# Tuning a nanobody against a nucleotidyltransferase domain

The starting design is a 120-residue nanobody with no clearly predicted way of sitting on its target, a polymerase beta nucleotidyltransferase domain-containing protein from the Terrabacteria group. Every structure and outcome here comes from computer prediction, not measurement.

Target sequence: MNTPITDPIQARRALLEAELARYVELLREHYHPEQIILFGSLAEGKIHEWSDIDLLIVKDTDQRYLDRIREVLLLLHPRLGVDIVVYTPREFATMKESNLMVQEEIIAKGKVLYERS

Starting nanobody: QGQLVESGGGLVQPGGSLRLSCADAGDYFDLHRMAWYRQAPGKERELVAKITMNGFAGYADFVKGRFTISRDNAKSTLYLQMNSLKPEDTAMYYCARKLVSRLDPDDIYWGQGTRVTVSA

Computed backbone of the complex, before any changes:
Amino acid sequence: MNTPITDPIQARRALLEAELARYVELLREHYHPEQIILFGSLAEGKIHEWSDIDLLIVKDTDQRYLDRIREVLLLLHPRLGVDIVVYTPREFATMKESNLMVQEEIIAKGKVLYERS
Amino acid sequence: QGQLVESGGGLVQPGGSLRLSCADAGDYFDLHRMAWYRQAPGKERELVAKITMNGFAGYADFVKGRFTISRDNAKSTLYLQMNSLKPEDTAMYYCARKLVSRLDPDDIYWGQGTRVTVSA
């Protein structure tokens, strides 16, 4: 009798979803963003064994762009590959109008995980 | 905005190995996505390998486990270990630094390149 082969994509999905849940909770509790949007392969359901977590975070802040990224990484302590984007509400509004990849990847295919009321 | 300087290219026989390096003089190296691209004569520039800001790698299909991308954030240096080299790997190899988001493809900063020649 053949033993079922472990499904590495399903295992990867479970790992990504657990990490994502942890990130959303940490961001809500300690960073207080306006929005958290998942994009990329996990949002599209196109998981590979090496898939990463791609997050766009909308946060009202005066920080320089790369300092925002450093702050978020220090908070999250990621255990998987991540790509983090942090825009202010004004930057995000501009990107929604003018940036094709934001329109296609975030607006059309992204998944809003959190939005402040 | 720092300059990217590649090194480690050269002439090698098929089956040989080379280690490419890319020193980044810019700020915030540890927060950038990095990549190696290559361009053979008469061909378009193509992705070889990429690495996220926290060290997770991806490879083009033609690499087939022969190359390894890595980064040393303390030294602000990106590497490409190339093993089992083939004549079709002959190309200029470019280091690339992407500003933070794959949502903005116009924010790629390129090095000058280092030449790799694999000849029988």

Residues are numbered sequentially along each chain, not by an antibody scheme. Each variant changes the current lead, the best nanobody so far.

## M53N

The predicted binding outcome for M53N, compared with the start, is a gain. The nanobody now has a defined pose, although Asn53 in its CDR2 loop only grazes target Leu73, which hardly explains the improvement. This variant becomes the current lead.

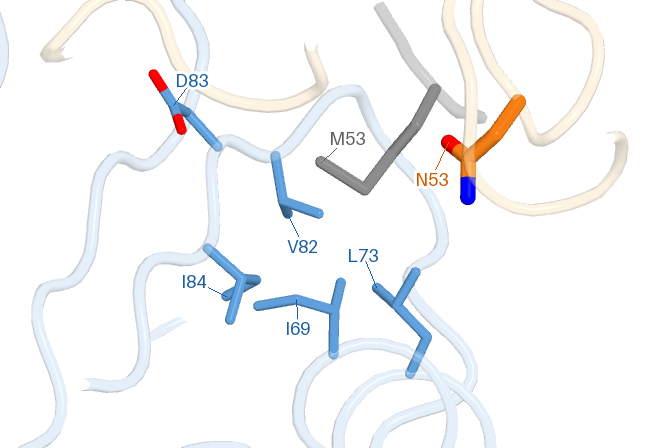
M53N near target Leu73 and Val82, with the old side chain gray, the new one orange and target residues blue. Throughout, dashed lines are the polar contacts of just the one model drawn; the text goes by what most predictions agree on, which may be fewer bonds.

## L31D and L103V

After L31D and L103V, the nanobody is predicted to hold on far more loosely than the current lead. Leu31 in CDR1 normally rests against target Leu66, Ile69 and Arg70, and Leu103 in CDR3 against target Phe39, Val85, Met101, Glu105 and Ile106. The variant has no reliable pose. Either adding charge or trimming a side chain could spoil these largely hydrophobic contacts.

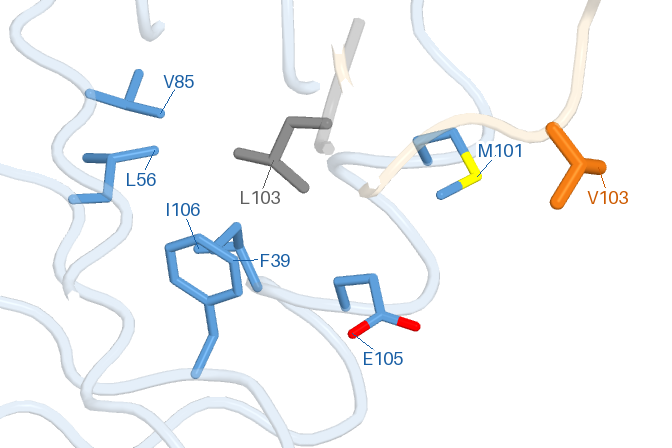
L103V, overlaid on the earlier pose, near target Phe39, Val85 and Met101.

## R33K

For R33K, the predicted call is no real difference. Lysine keeps this CDR1 position's salt bridge to target Asp52, suggesting that either positive side chain serves. Elsewhere, binder Thr52 meets target Gly81, while binder Ser101 loses its hydrogen bond to target Asp83. The lead keeps arginine.

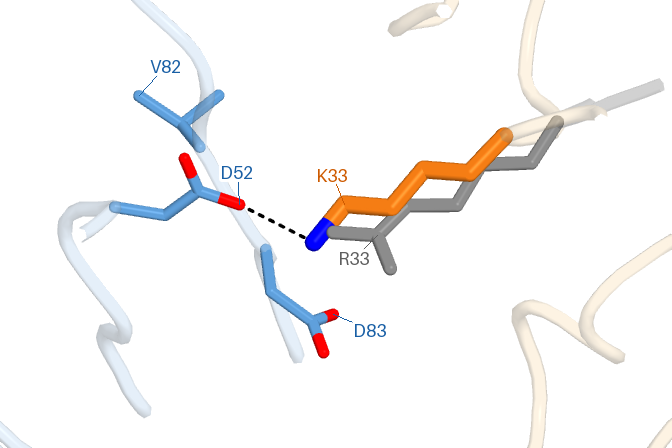
R33K beside target Asp52, Val82 and Asp83.

## D30Q and L103M

Against the current lead, D30Q with L103M is a predicted loss. Glutamine removes the charge that pairs Asp30 in CDR1 with target Arg70, while methionine replaces the well-packed Leu103 with a more flexible chain. The pose becomes uncertain, and neither change can be singled out.

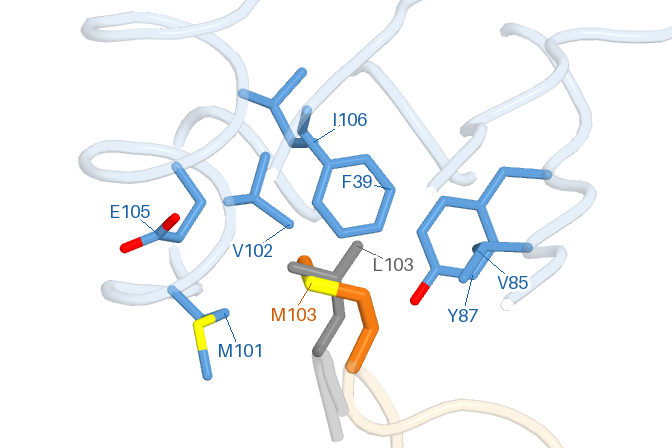
L103M among target Phe39, Val85, Met101 and Ile106.

## L31W

With L31W, the modelled grip is far looser than the current lead's. Leucine fits against target Leu66, Ile69 and Arg70, whereas the tryptophan variant finds no convincing placement. Both residues are hydrophobic, so the ring is probably too bulky for this spot on the target helix.

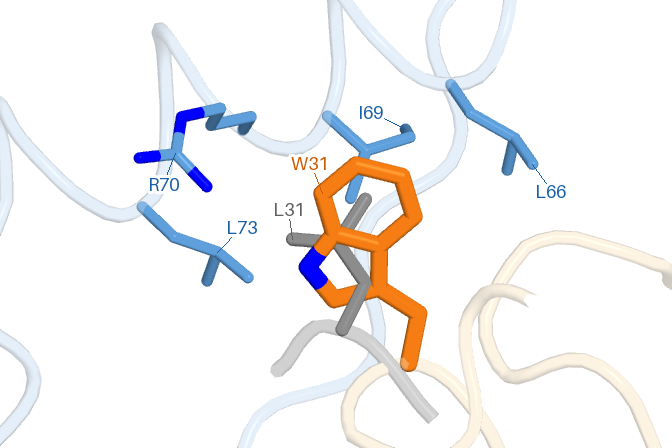
L31W beside target Leu66, Ile69, Arg70 and Leu73.

## L103I and D104Y

The computed verdict on L103I with D104Y is a tie. Of leucine's broad patch, Ile103 retains only target Val85, and neighboring position 104 trades a faint touch on target Tyr87 for one on Met101. Binder Arg33 gains a salt bridge to target Asp83, perhaps offsetting the reduced packing and hydrogen bonds lost elsewhere. Neither change is kept.

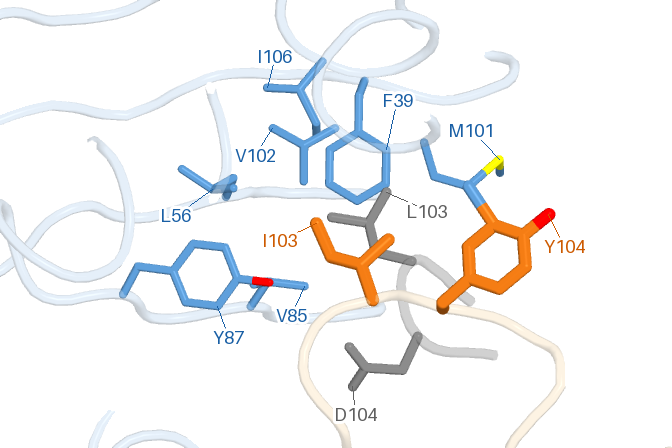
L103I and D104Y near target Val85, Tyr87 and Met101.

## V100R

Relative to the current lead, V100R is a wash for predicted binding. Val100 in CDR3 brushes target Leu66, Ile69, Asp83 and Ile84, while arginine hydrogen-bonds to the backbone of target Val82. Binder Arg33 again reaches target Asp83, but binder Asp27 and Ser101 lose hydrogen bonds, so the effects may cancel. Valine stays.

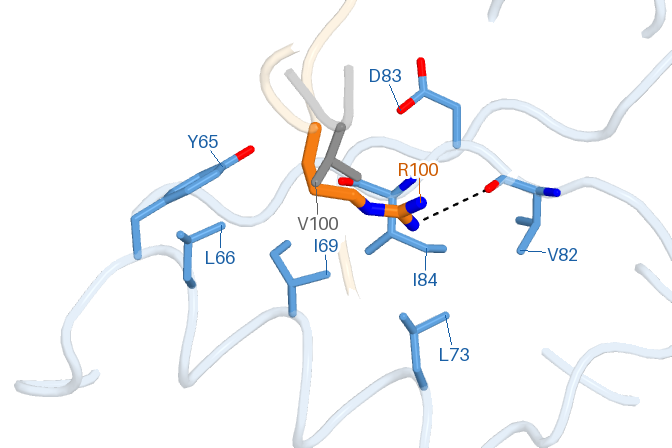
V100R near target Ile69, Val82, Asp83 and Ile84.

## R102N

After R102N, the nanobody is expected to hold on more tightly than the current lead. Yet Arg102 in CDR3 has a salt bridge to target Asp54 and a backbone hydrogen bond to target Asp83, and asparagine makes no lasting contact.

The benefit may come from how nearby residues settle. Binder Val100 forms a backbone-to-backbone hydrogen bond with Ile84 in a target strand, binder Leu99 meets target Leu66, and binder Arg33 pairs with target Asp83. The lead now carries M53N and R102N.

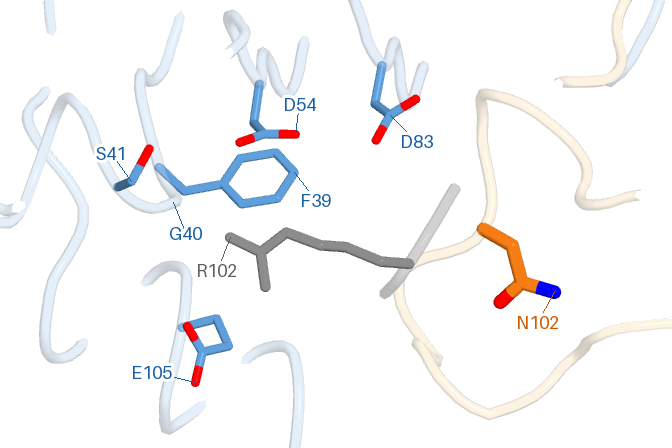
R102N near target Phe39, Asp54 and Asp83.

## N102S

For N102S, the prediction is about even. Neither small polar side chain touches the target consistently, which probably makes them interchangeable here. Asn102 remains.

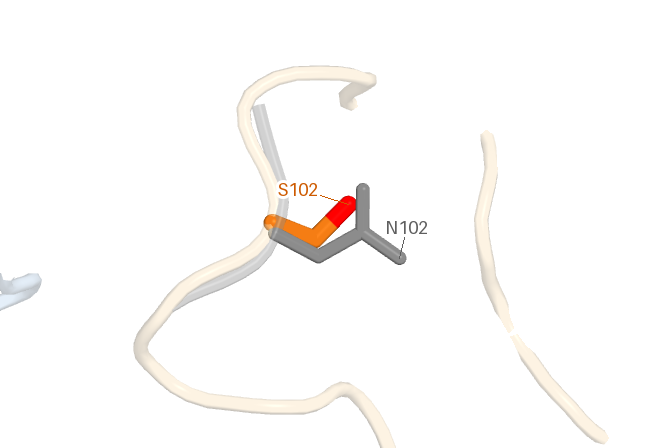
N102S, with no target residue close enough to draw.

## R33Y

The predicted outcome for R33Y is a loss against the current lead. Arginine bridges to target Asp52 and Asp83, while tyrosine only hydrogen-bonds to and leans on the latter. A neutral ring seems a poor substitute for positive charge at this acidic site.

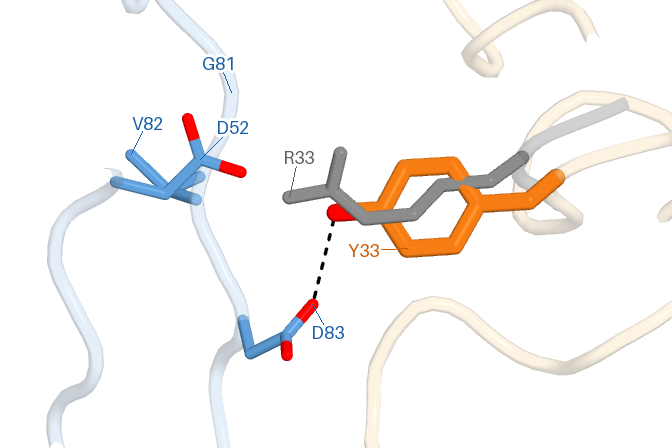
R33Y beside target Asp52 and Asp83.

## F56M

F56M leaves the modelled hold looser than the current lead's. Phe56 in CDR2 lies against Arg79 and Leu80 in a target loop, and methionine keeps only the leucine contact. The flat ring may cover this surface better. A new hydrogen bond from binder Tyr28 to target Asp67 does not make up the difference.

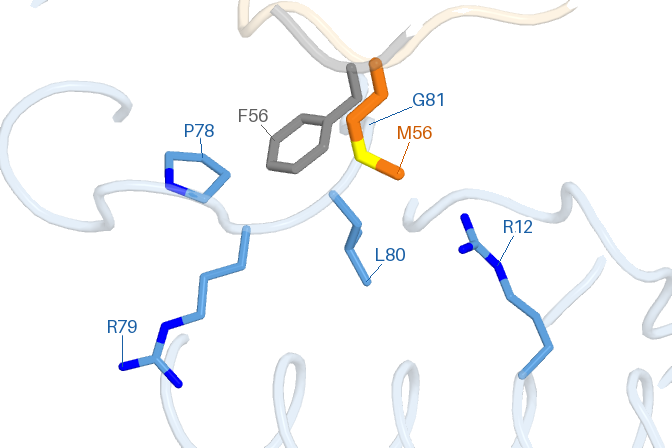
F56M beside target Arg79 and Leu80.

## Y28W

The computed call on Y28W is worse. Both rings at this CDR1 position rest on target Leu66 and Arg70, but tryptophan lacks tyrosine's hydrogen bond to target Arg64. That missing polar contact, or the extra bulk, may be responsible.

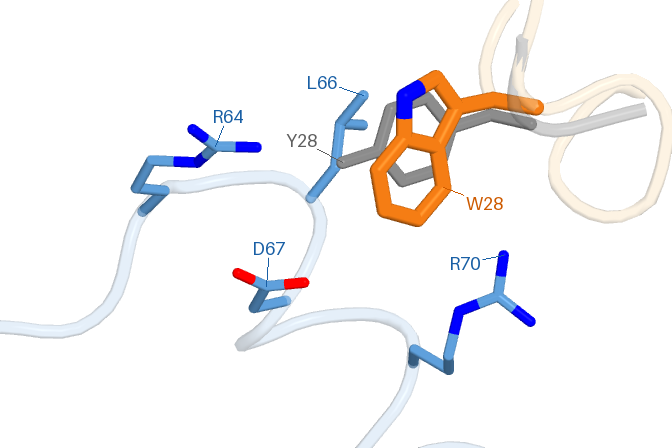
Y28W near target Arg64, Leu66 and Arg70.

## D30S

Compared with the current lead, D30S brings a large predicted loss. The salt bridge to target Arg70 disappears, and serine finds no stable partner. Binder Leu99, Val100 and Ser101 also lose contacts, though Val100 gains one with target Ile69. The charge pair may therefore help position CDR3 as well as CDR1.

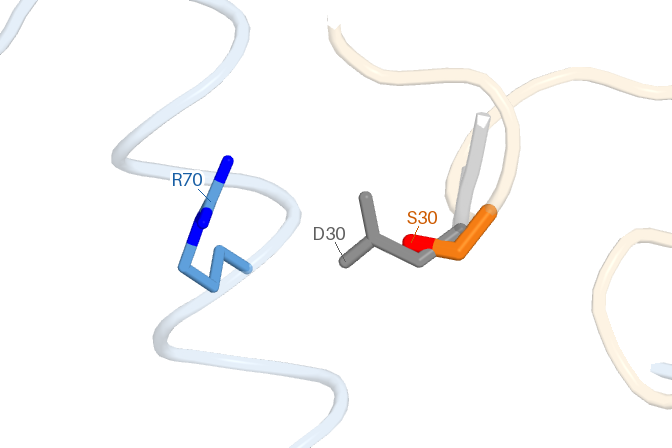
D30S beside target Arg70.

## D30W and F56Y

After D30W and F56Y, the predicted hold is far looser than the current lead's, with no dependable pose. Tryptophan cannot form the salt bridge to target Arg70, and tyrosine adds a hydroxyl to the ring that met target Arg79 and Leu80. Given D30S, losing aspartate could be enough, but the effect of F56Y alone is unknown.

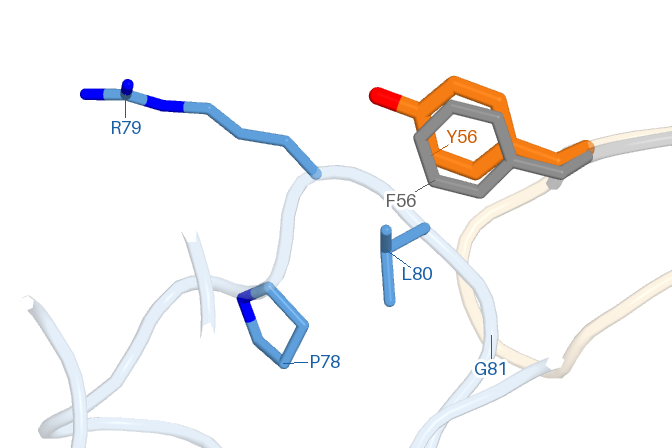
F56Y, overlaid on the earlier pose, near target Arg79 and Leu80.

## N53G

For N53G, the predicted verdict is worse. Glycine gives up only a glancing contact with target Leu73, but binder Val100 also loses its backbone bond to target Ile84, and binder Ser101 loses contacts with target Tyr65 and Ile69. Asparagine may support the pose indirectly, in a way that neither flexible glycine nor longer methionine does.

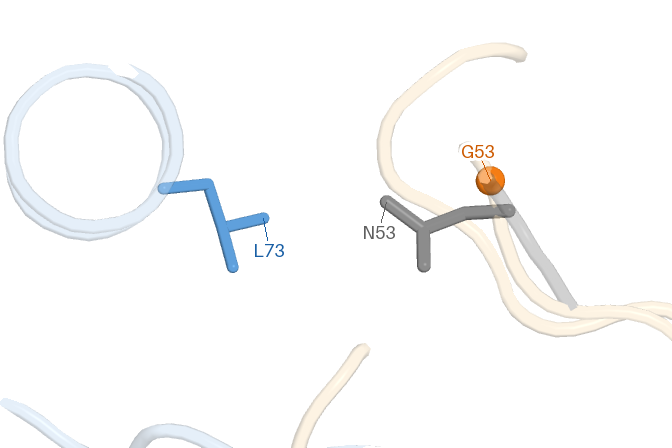
N53G beside target Leu73.

## R33K and F56L

Together, R33K and F56L are a computed loss against the current lead. Lys33 pairs with target Asp83 but drops Asp52, and Leu56 touches target Leu80 but drops Arg79. The earlier single changes make the missing ring the likelier cause, although this variant cannot separate the two.

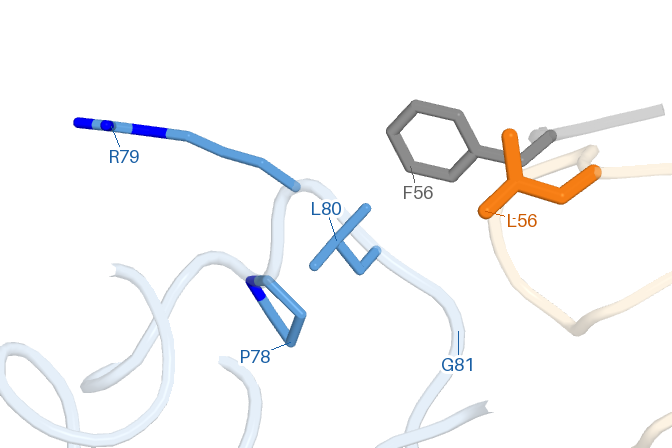
F56L near target Pro78, Arg79 and Leu80.

## F56L and L99M

With F56L and L99M, the nanobody is predicted to grip far more loosely than the current lead. Here Leu56 reaches both target Arg79 and Leu80, while Met99 in CDR3 loses leucine's contact with target Leu66. These modest shifts do not explain so large a drop.

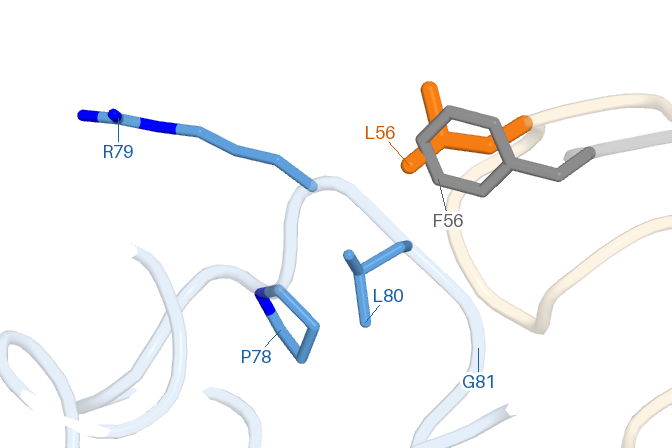
F56L beside the target loop from Pro78 to Gly81.

## R33K and G58E

The predicted call on R33K with G58E is better. Where glycine had no regular partner, Glu58 in CDR2 forms a salt bridge with target Arg12. Lys33 keeps the bridges to target Asp52 and Asp83 and adds a hydrogen bond to the backbone of target Val82.

Binder Leu47 and Lys50 also engage target Trp50, although that lysine comes near the like-charged target Arg12, and binder Tyr28, Phe56 and Leu99 lose some packing. The new charge pair is a plausible source of the gain, but G58E is not tested alone. Both changes join the lead.

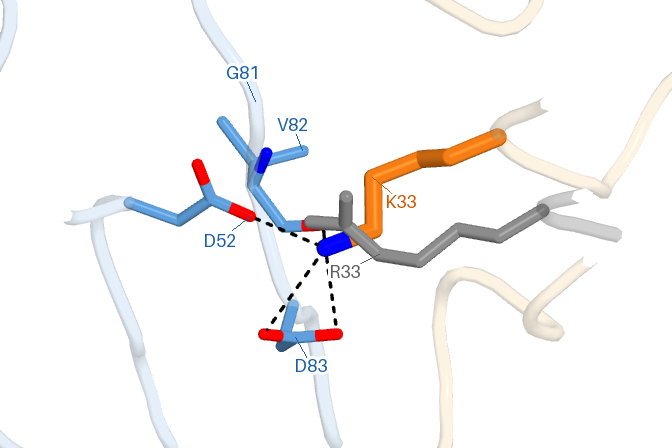
R33K among target Asp52, Val82 and Asp83.

## Y28F and L31Y

Set against the current lead, Y28F with L31Y is a large predicted loss. Phe28 still meets target Leu66, and Tyr31 still meets target Leu66 and Arg70. Farther away, binder Lys33 and Val100 lose their hydrogen bonds to the target strand's backbone. A ring at position 31 may shift the nanobody, consistent with L31W, though Y28F could also contribute.

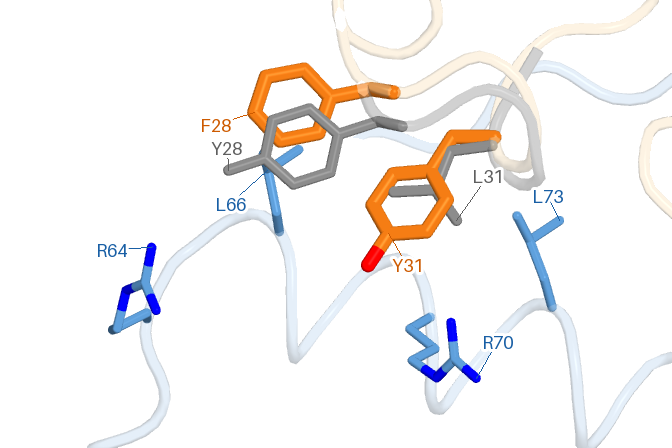
Y28F and L31Y near target Arg64, Leu66 and Arg70.

## The final design

The best design carries R33K, M53N, G58E and R102N. Its predicted binding is far better than the start's, and its interface is modelled with moderate confidence.

Final sequence: QGQLVESGGGLVQPGGSLRLSCADAGDYFDLHKMAWYRQAPGKERELVAKITNNGFAEYADFVKGRFTISRDNAKSTLYLQMNSLKPEDTAMYYCARKLVSNLDPDDIYWGQGTRVTVSA

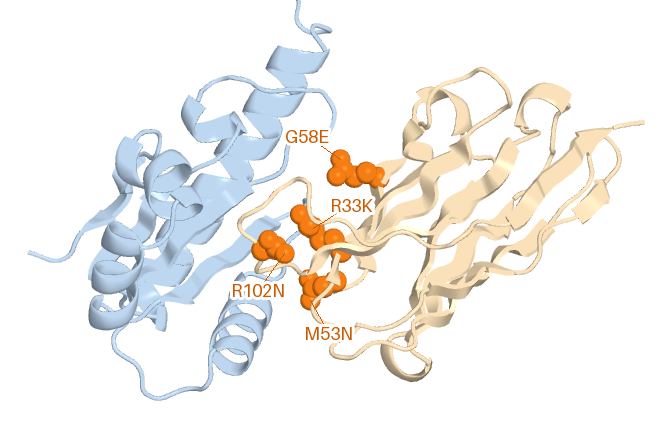
The final complex, with the target pale blue, the nanobody pale orange and side chains that differ from the start as orange spheres.

## What this target wants

The predictions favor matched charges: binder Asp30 opposite target Arg70, and lysine or arginine at binder position 33 opposite target Asp52 and Asp83. In the best design, binder Lys50 and Lys98 join that acidic site, and binder Glu58, introduced alongside Lys33, pairs with target Arg12.

For packing, they favor binder Tyr28 and Leu31 against the target helix around Leu66, and binder Phe56 against target Arg79. In CDR3, Val100 and Ser101 hydrogen-bond to the target strand at Ile84, while Leu103 covers target Phe39, Val85 and Met101. Positions with little direct contact matter too: asparagine does best at binder position 53, and a small polar residue suits 102.

The models argue against removing the charge at binder position 30 or 33, putting a large ring at 31 or tryptophan at 28, and replacing the ring at 56 with a nonaromatic chain.